Fitting an antibody to the cysteine loops of diphthamide biosynthesis protein 3

How do you grip a surface built largely from small side chains? This site on eukaryotic diphthamide biosynthesis protein 3 centers on two cysteine-containing stretches, with prolines, serines and a glycine around them. An antibody Fv has to fit their contours, and any polar group it buries needs a partner to replace the water it sheds. All the structures and binding effects here come from computation, and none has been measured at the bench.

Target sequence: MGAYYDEIEIEDMVWDAEKRVYHYPCPCGDRFEISRQQLANYEDIATCPSCSLIIRVIYDPVSRHFVR

Starting Fv: VH: EVQLVESGGGLIQPGGSLRLSCAASGFDLSWEVLSWVRQAPGKGLEWVSVIVTSRRTYYADSVKGRFTISRDNSKNTLYLQMSSLRAEDTAVYYCARLESGRFDYWGQGTMVTVSS VL: DIQMTQSPFTLSASVGDRVTITCRASQSINNYLNWYQQKPGKAPKLLIYAASNLQSGVPSRFSGSESGTDFTLTISSLQPEDFATYYCQQHKGIAMTFGQGTKVEIK

The predicted pose of the binder on its target:
Amino acid sequence: MGAYYDEIEIEDMVWDAEKRVYHYPCPCGDRFEISRQQLANYEDIATCPSCSLIIRVIYDPVSRHFVR
Amino acid sequence: EVQLVESGGGLIQPGGSLRLSCAASGFDLSWEVLSWVRQAPGKGLEWVSVIVTSRRTYYADSVKGRFTISRDNSKNTLYLQMSSLRAEDTAVYYCARLESGRFDYWGQGTMVTVSS
Amino acid sequence: DIQMTQSPFTLSASVGDRVTITCRASQSINNYLNWYQQKPGKAPKLLIYAASNLQSGVPSRFSGSESGTDFTLTISSLQPEDFATYYCQQHKGIAMTFGQGTKVEIK
């Protein structure tokens, strides 16, 4: 199997204040990441820095509290 | 000091079941991504399974449906439940920490022999 | 699955020799490649990660490089403790795969 694709609610991700990204566990032992700037730009793909897997992040674009 | 110690290997007949354990010390398994990697005698390394911190599990195609990875964070222990064992499952089984795609800490391994 | 083809299978060398081991990936894997050393009866030990980065505590005579889908482990001056089997490993996707190994033997 090539790239892993799954859909994850933003509420199930963890905010990392030091790196300024939301995290979610990756099967390679790293974490998927998506920044508030990416979410503010209506991006919904979190990527892993250590492999080619991606996930889709489900969020309410009207809420916007997670982009502040 | 970080240590991983595997146990539960042995001789088993084809079709049998066996549960491997990996006891961790020097770190808290609840924050780690853990994996089983095996090595048949005289052969190379083969990734078997991984469990991530959300407890989602992933398997090599060769073991899907027959092996189950799990962990008990209160005992700081990783498990591999093996069933429907075949001769090709004969190997030394290592538990390892998986970090950013790398297996950076390994146990000493436990031998599983599947033979009539 | 991504196949990692390692060469040679066996390599004979003397202490002090420069040793080169190659892995070839069946498709692009970026720099998602690691190298391990394994001695008989022991677990593997991580040497190189992200194709070229030296793991903490590994001697500087070890180095890694990449060109396209070809990856190379180099030992600049072989020491007696370096006689072992070496494996590459890719982690581009879920199914992580290893090369079949290169045994480095004393000449």

Binder residues carry H: for the heavy chain or L: for the light, and target residues have no prefix. Numbering runs sequentially along each chain, without an antibody scheme.

At the start, the heavy chain covers the stretch from P25 to G29 and makes a salt bridge from H:R56 to D6, while the light chain covers S50 to L53. Each mutant is compared with the parent, meaning the best design so far.

Problem: What does the swap H:V33I do in CDR-H1?

Solution: The mutant is expected to be a stronger binder, and it becomes the parent. Isoleucine rests against G29 as valine does, while H:V52 gains contact with P27 and H:R56 with Y24. Glycine has no side chain, so the extra carbon may fill spare room beside it.

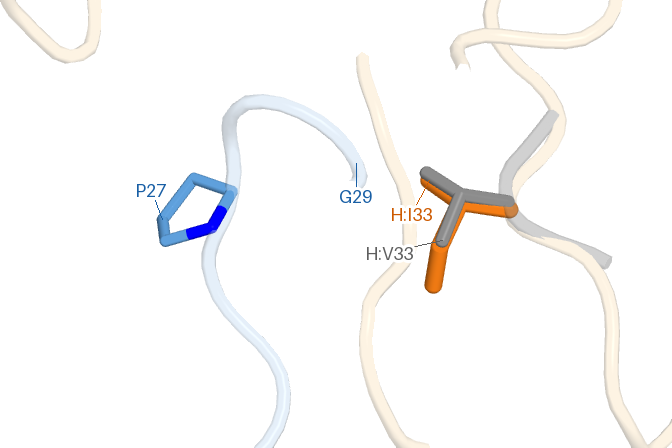
H:V33I near P27 and G29, with the old side chain in gray, the new one in orange and target residues in blue. These views use one predicted model apiece and draw its polar contacts as dashes; the description keeps to bonds found in a majority of the models.

Problem: How does H:V52H fare in CDR-H2?

Solution: The calculation strongly disfavors it. The parent's valine lies against P25 and P27, whereas the mutant has no reliable docked arrangement. A larger, polar ring may be a poor match for those nonpolar prolines.

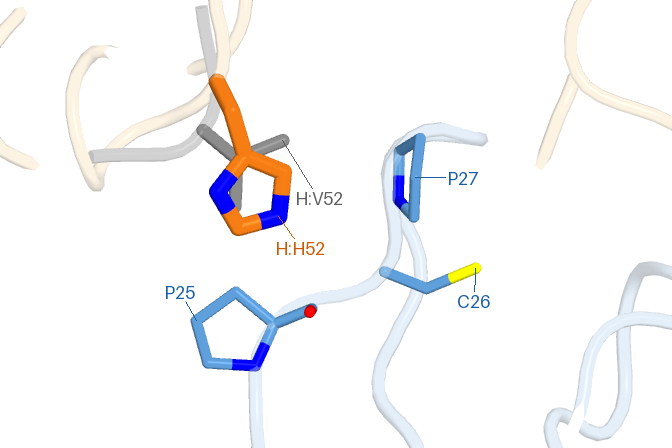
H:V52H beside P25, C26 and P27.

Problem: What happens with H:L98G in CDR-H3?

Solution: We expect a weaker binder. Leucine presses against C28, but glycine only grazes C28 and G29. New contacts from H:I33 to P27 and L:M96 to C28 apparently cannot make up for the lost hydrophobic side chain.

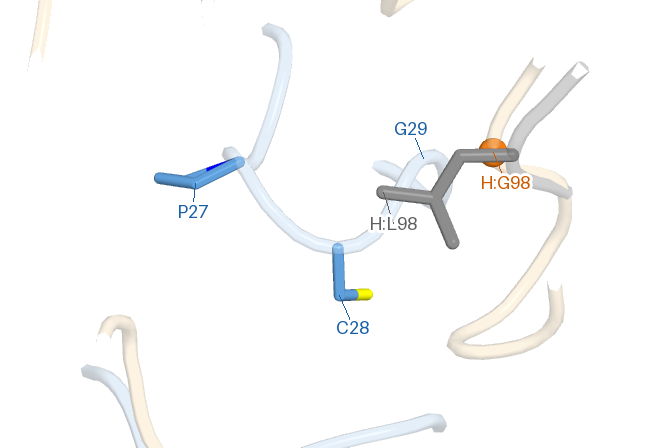
H:L98G with P27, C28 and G29.

Problem: How does the light chain respond to L:Y32K in CDR-L1?

Solution: This swap is disfavored by the calculation. Tyrosine covers S50 and C51 and hydrogen-bonds to the C51 backbone. Lysine keeps S50 and bonds to the P49 backbone instead, and L:K92 gains a backbone hydrogen bond to S52. The C51 contact is gone, which suggests that a thin, flexible chain covers this loop less well than a broad ring.

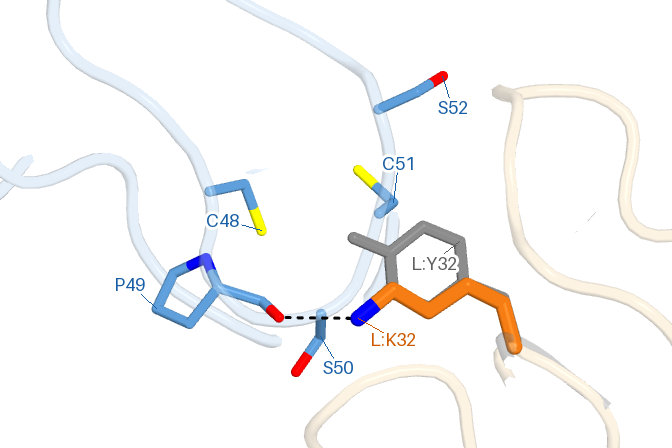
L:Y32K along the target segment from C48 to S52.

Problem: What about a negative charge there, with L:Y32E?

Solution: The mutant is expected to be a much weaker binder. No convincing pose emerges to replace the tyrosine's hold on S50 and C51. Glutamate lacks the ring and, unlike tyrosine or lysine, cannot donate a side-chain hydrogen bond to a backbone carbonyl; either may matter.

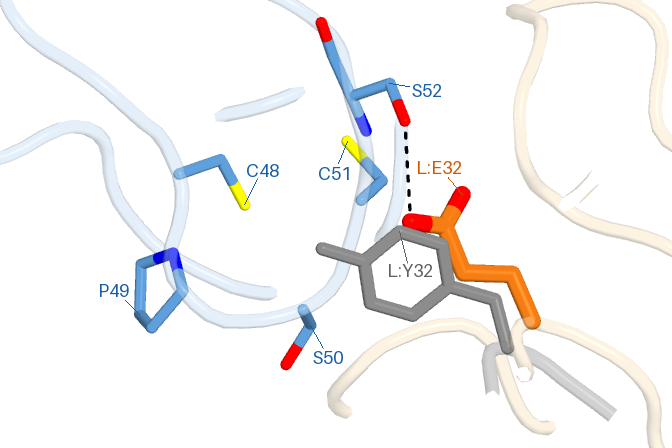
L:Y32E next to C48, P49, S50, C51 and S52.

Problem: Threonine is shaped much like valine, so what does H:V52T do?

Solution: It is heavily disfavored by the calculation. Where valine meets P25 and P27, the model now cannot settle on a complex. Since the swap simply trades a methyl for a hydroxyl, polarity is a likelier cause than size.

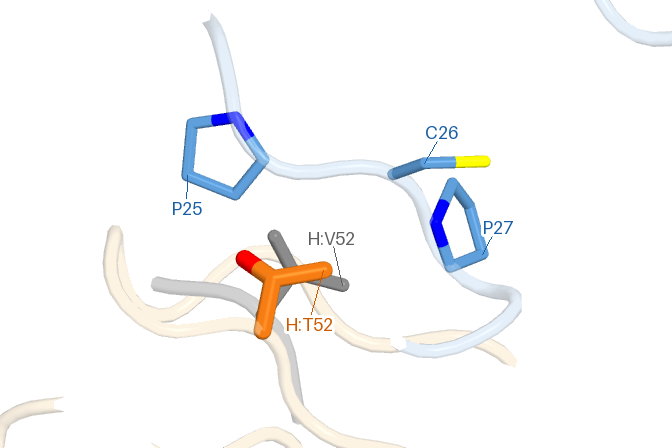
H:V52T near P25, C26 and P27, with the mutant overlaid on the parent's pose.

Problem: What comes of H:S100K in CDR-H3?

Solution: The calculation favors this mutant, which takes over as parent. Serine only skims C28, G29, D30 and S50. With lysine, the backbone hydrogen-bonds to the G29 backbone and the residue settles against D30. A positive charge near aspartate may help, although no salt bridge appears.

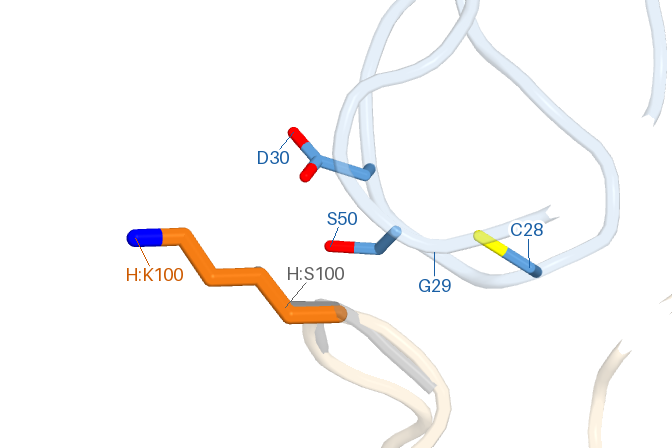
H:S100K among C28, G29, D30 and S50.

Problem: How does H:V52S do in this parent?

Solution: A far weaker binder is expected. Valine's contacts with P25 and P27 give way to an unresolved pose. Histidine, threonine and serine differ in size but are all polar, so the prolines seem to need a hydrocarbon neighbor.

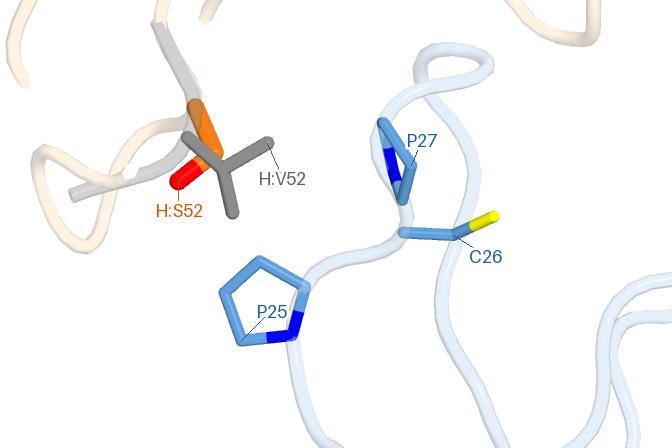
H:V52S facing P25, C26 and P27.

Problem: What does L:Y32K do now that H:K100 is present?

Solution: The calculation disfavors it, this time by a wide margin. Tyrosine here spans S50, C51 and S52. Lysine again touches S50 and bonds to the P49 backbone, and L:K92 again gains a backbone bond to S52. Reduced coverage of the loop is the probable cost.

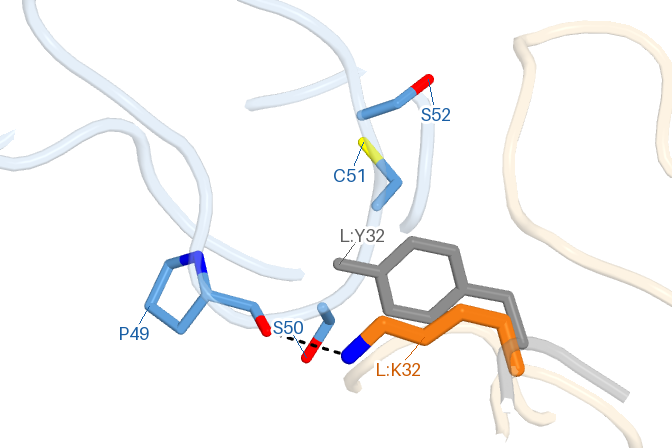
L:Y32K with P49, S50, C51 and S52.

Problem: What if a different ring sits there, as in L:Y32H?

Solution: This mutant is expected to bind much more weakly. Histidine keeps S50 and C51 and adds a hydrogen bond to the S50 backbone, but loses S52. Tyrosine's larger, less polar face may be what counts, though so modest a change in contacts does not fully explain the drop.

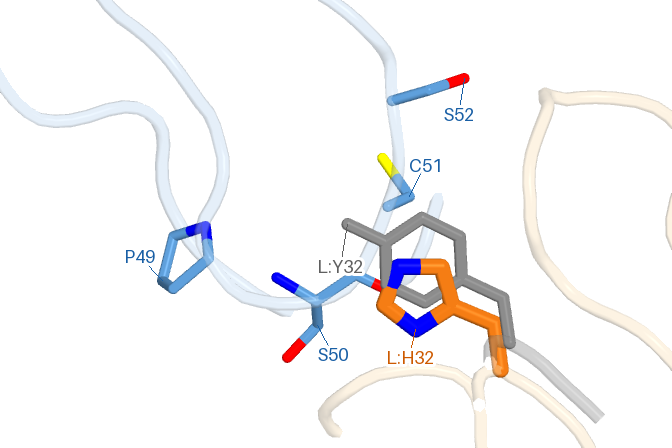
L:Y32H against the loop from P49 to S52.

Problem: What is the effect of L:H91Y in CDR-L3?

Solution: The swap is strongly disfavored by the calculation. Histidine hydrogen-bonds to the S50 backbone, while tyrosine merely brushes S50 and C51. L:K92 loses its backbone bond to S52, H:Y58 leaves P27, and H:R56 trades packing on Y24 for D6. H:K100 gains S50 and a backbone bond to C28. The bulkier ring seems to shift the whole interface.

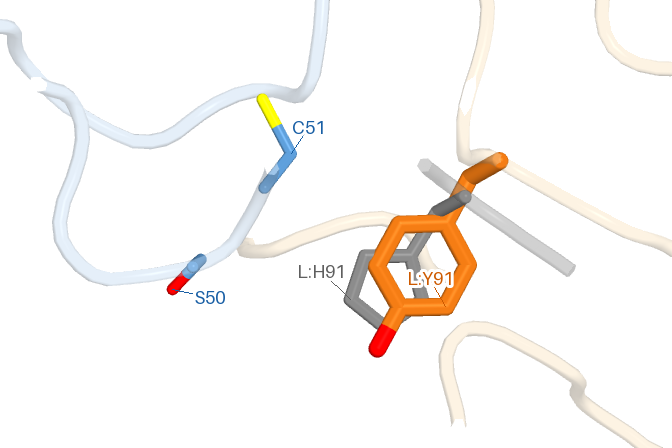
L:H91Y beside S50 and C51.

Problem: How do H:W31E, H:Y58H and H:E99Y, one in each heavy-chain CDR, behave together?

Solution: The combination is expected to be a stronger binder and is carried forward. H:W31 hardly reaches the target's R31, and glutamate makes no lasting contact. H:H58 repeats what tyrosine does, hydrogen-bonding to Y5 and lying against Y5 and P27. Position H:99 only grazes C28 and G29 either way. Elsewhere, H:V52 adds C26 and L:H91 packs against S50. The swapped residues' own contacts do not explain the gain, and no single swap can take the credit.

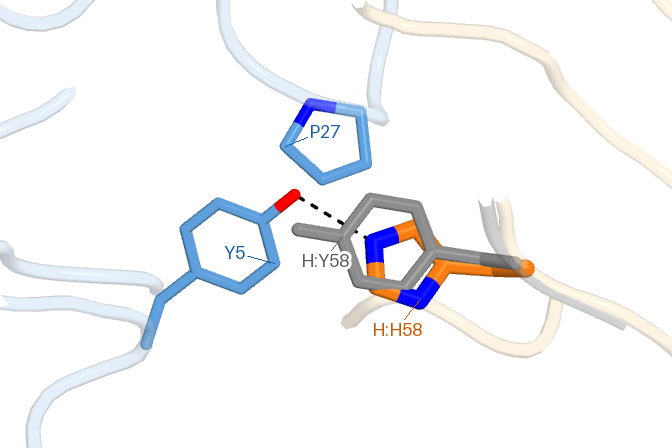
H:Y58H with Y5 and P27.

Problem: What does a smaller polar residue do in L:H91T?

Solution: The calculation weighs heavily against it. Histidine both touches S50 and bonds to its backbone, but threonine makes only glancing contact with S50 and C51. L:Y32 picks up S52, to no net benefit. With a larger and a smaller residue both missing the bond, histidine's particular reach looks important.

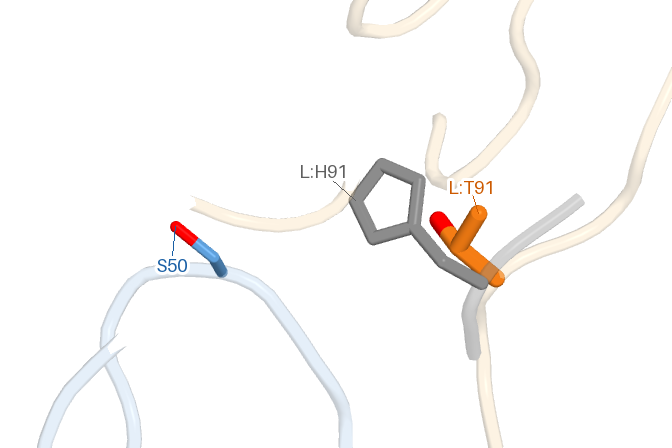
L:H91T near S50.

Problem: What happens when H:H58F, H:K100T and L:Y32I are combined?

Solution: We expect a much weaker binder. Phenylalanine stays against Y5 and P27 but cannot make histidine's hydrogen bond to Y5. Isoleucine retains C51 and gives up S50. H:V52 also loses C26, and L:I94 loses P27. Threonine preserves the G29 backbone bond and the D30 contact, so neither strictly requires lysine. The penalty cannot be assigned to one swap.

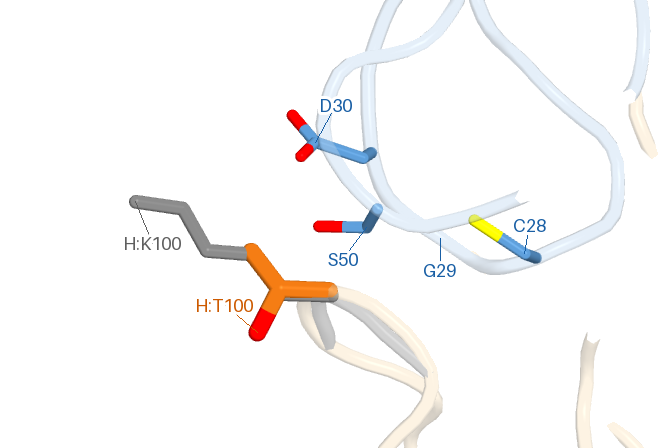
H:K100T with C28, G29, D30 and S50.

Problem: How does the set H:I33N, H:V52H and L:K92T fare?

Solution: It is sharply disfavored by the calculation, and the Fv docks differently. H:N33 and H:H52 have no steady partners, where the parent touches G29 and P25 to P27. Position L:92 leaves S52 and makes a backbone hydrogen bond to the target's R56. H:V52H is a suspect given its result alone, but the others may contribute.

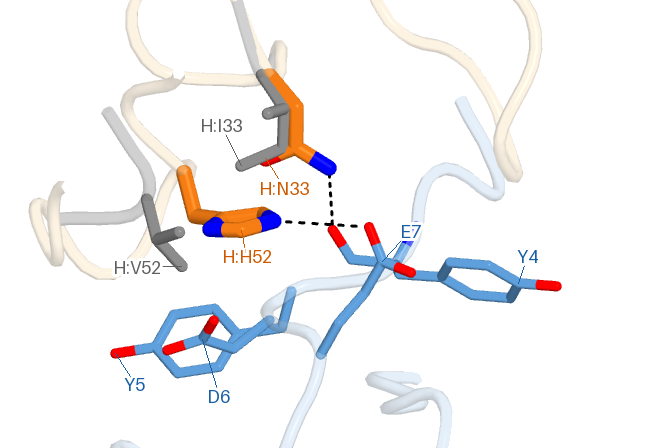
H:V52H and H:I33N with Y4, Y5, D6 and E7, the parent overlaid on the mutant's pose.

Problem: What follows from H:I33L, H:L98Y and, in CDR-L1, L:N30R?

Solution: This mutant is expected to be a far weaker binder, and the model finds no dependable placement for it. In the parent, H:I33 meets G29, H:L98 meets C28, and L:N30 scarcely reaches S52. Reshaping two neighboring hydrophobic contacts could spoil the fit, but the three effects cannot be separated.

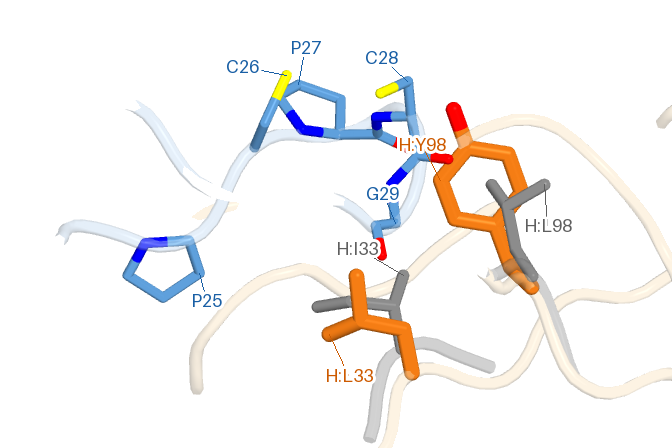
H:L98Y and H:I33L along P25 to G29, with the mutant overlaid on the parent's pose.

Problem: How does L:H91Y behave in the current parent?

Solution: The calculation disfavors it again, though less severely. Histidine's bond and close contact with S50 are reduced to a light touch on S50 and C51. L:Y32 gains S52, but L:K92 loses both its bond and its packing there, and H:V52 loses C26. Once more, the disturbance appears to spread to the neighbors.

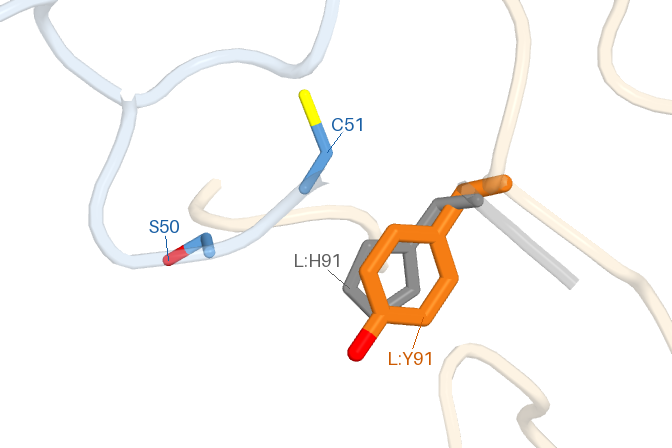
L:H91Y in this parent, with S50 and C51.

Problem: What do H:H58Y, L:Y32A and L:H91Y do as a group?

Solution: A much weaker binder is expected. H:Y58 keeps histidine's contacts with Y5 and P27, including the hydrogen bond. Alanine barely reaches S50 and loses C51, L:Y91 touches S50 without bonding to its backbone, and H:V52 lets go of C26. The light-chain swaps are the likelier cause, although this mutant does not isolate them.

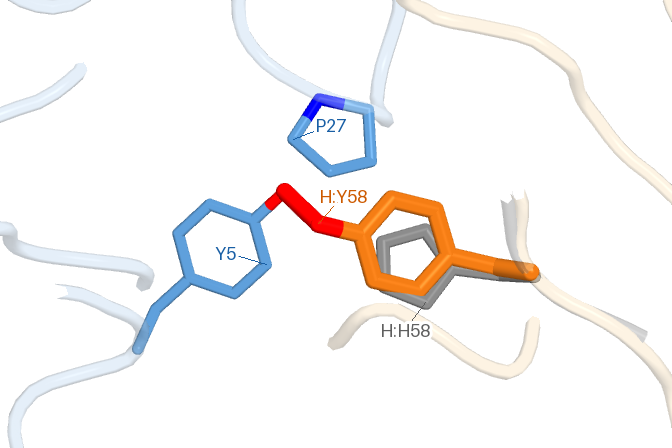
H:H58Y next to Y5 and P27.

The best design overall is the parent carrying H:W31E, H:V33I, H:Y58H, H:E99Y and H:S100K, with its light chain unchanged. It is expected to be a much stronger binder than the starting Fv, and its interface is predicted with confidence.

Final Fv: VH: EVQLVESGGGLIQPGGSLRLSCAASGFDLSEEILSWVRQAPGKGLEWVSVIVTSRRTHYADSVKGRFTISRDNSKNTLYLQMSSLRAEDTAVYYCARLYKGRFDYWGQGTMVTVSS VL: DIQMTQSPFTLSASVGDRVTITCRASQSINNYLNWYQQKPGKAPKLLIYAASNLQSGVPSRFSGSESGTDFTLTISSLQPEDFATYYCQQHKGIAMTFGQGTKVEIK

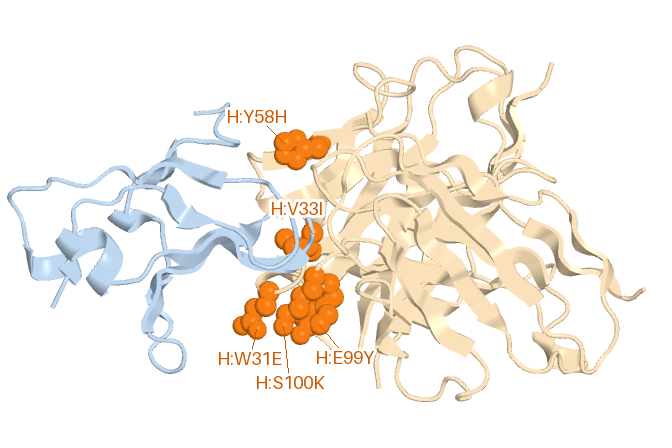
The final complex, with the target in pale blue, the binder in pale orange and side chains that differ from the start as orange spheres.

So what does this target want? Along P25 to G29, the predictions favor aliphatic side chains: valine at H:52 against the prolines, leucine at H:98 against C28, and isoleucine at H:33 over G29. They prefer lysine to serine at H:100, beside D30, where H:K100 and H:G101 bond backbone to backbone with G29 and C28. At the edge, H:R56 pairs with D6, and either histidine or tyrosine at H:58 can bond to Y5 while covering P27.

On the other loop, the predictions favor the broad ring of L:Y32 over S50 and C51, and histidine at L:91 to reach the S50 backbone. L:K92 holds S52 through its backbone, while L:I94 adds nonpolar contact with Y5, P27 and L53, and L:M96 with C28.

The swaps to avoid, by these calculations, are polar residues at H:52, glycine at H:98, charged or smaller replacements for L:Y32, and changes at L:91 that give up the hydrogen bond to S50.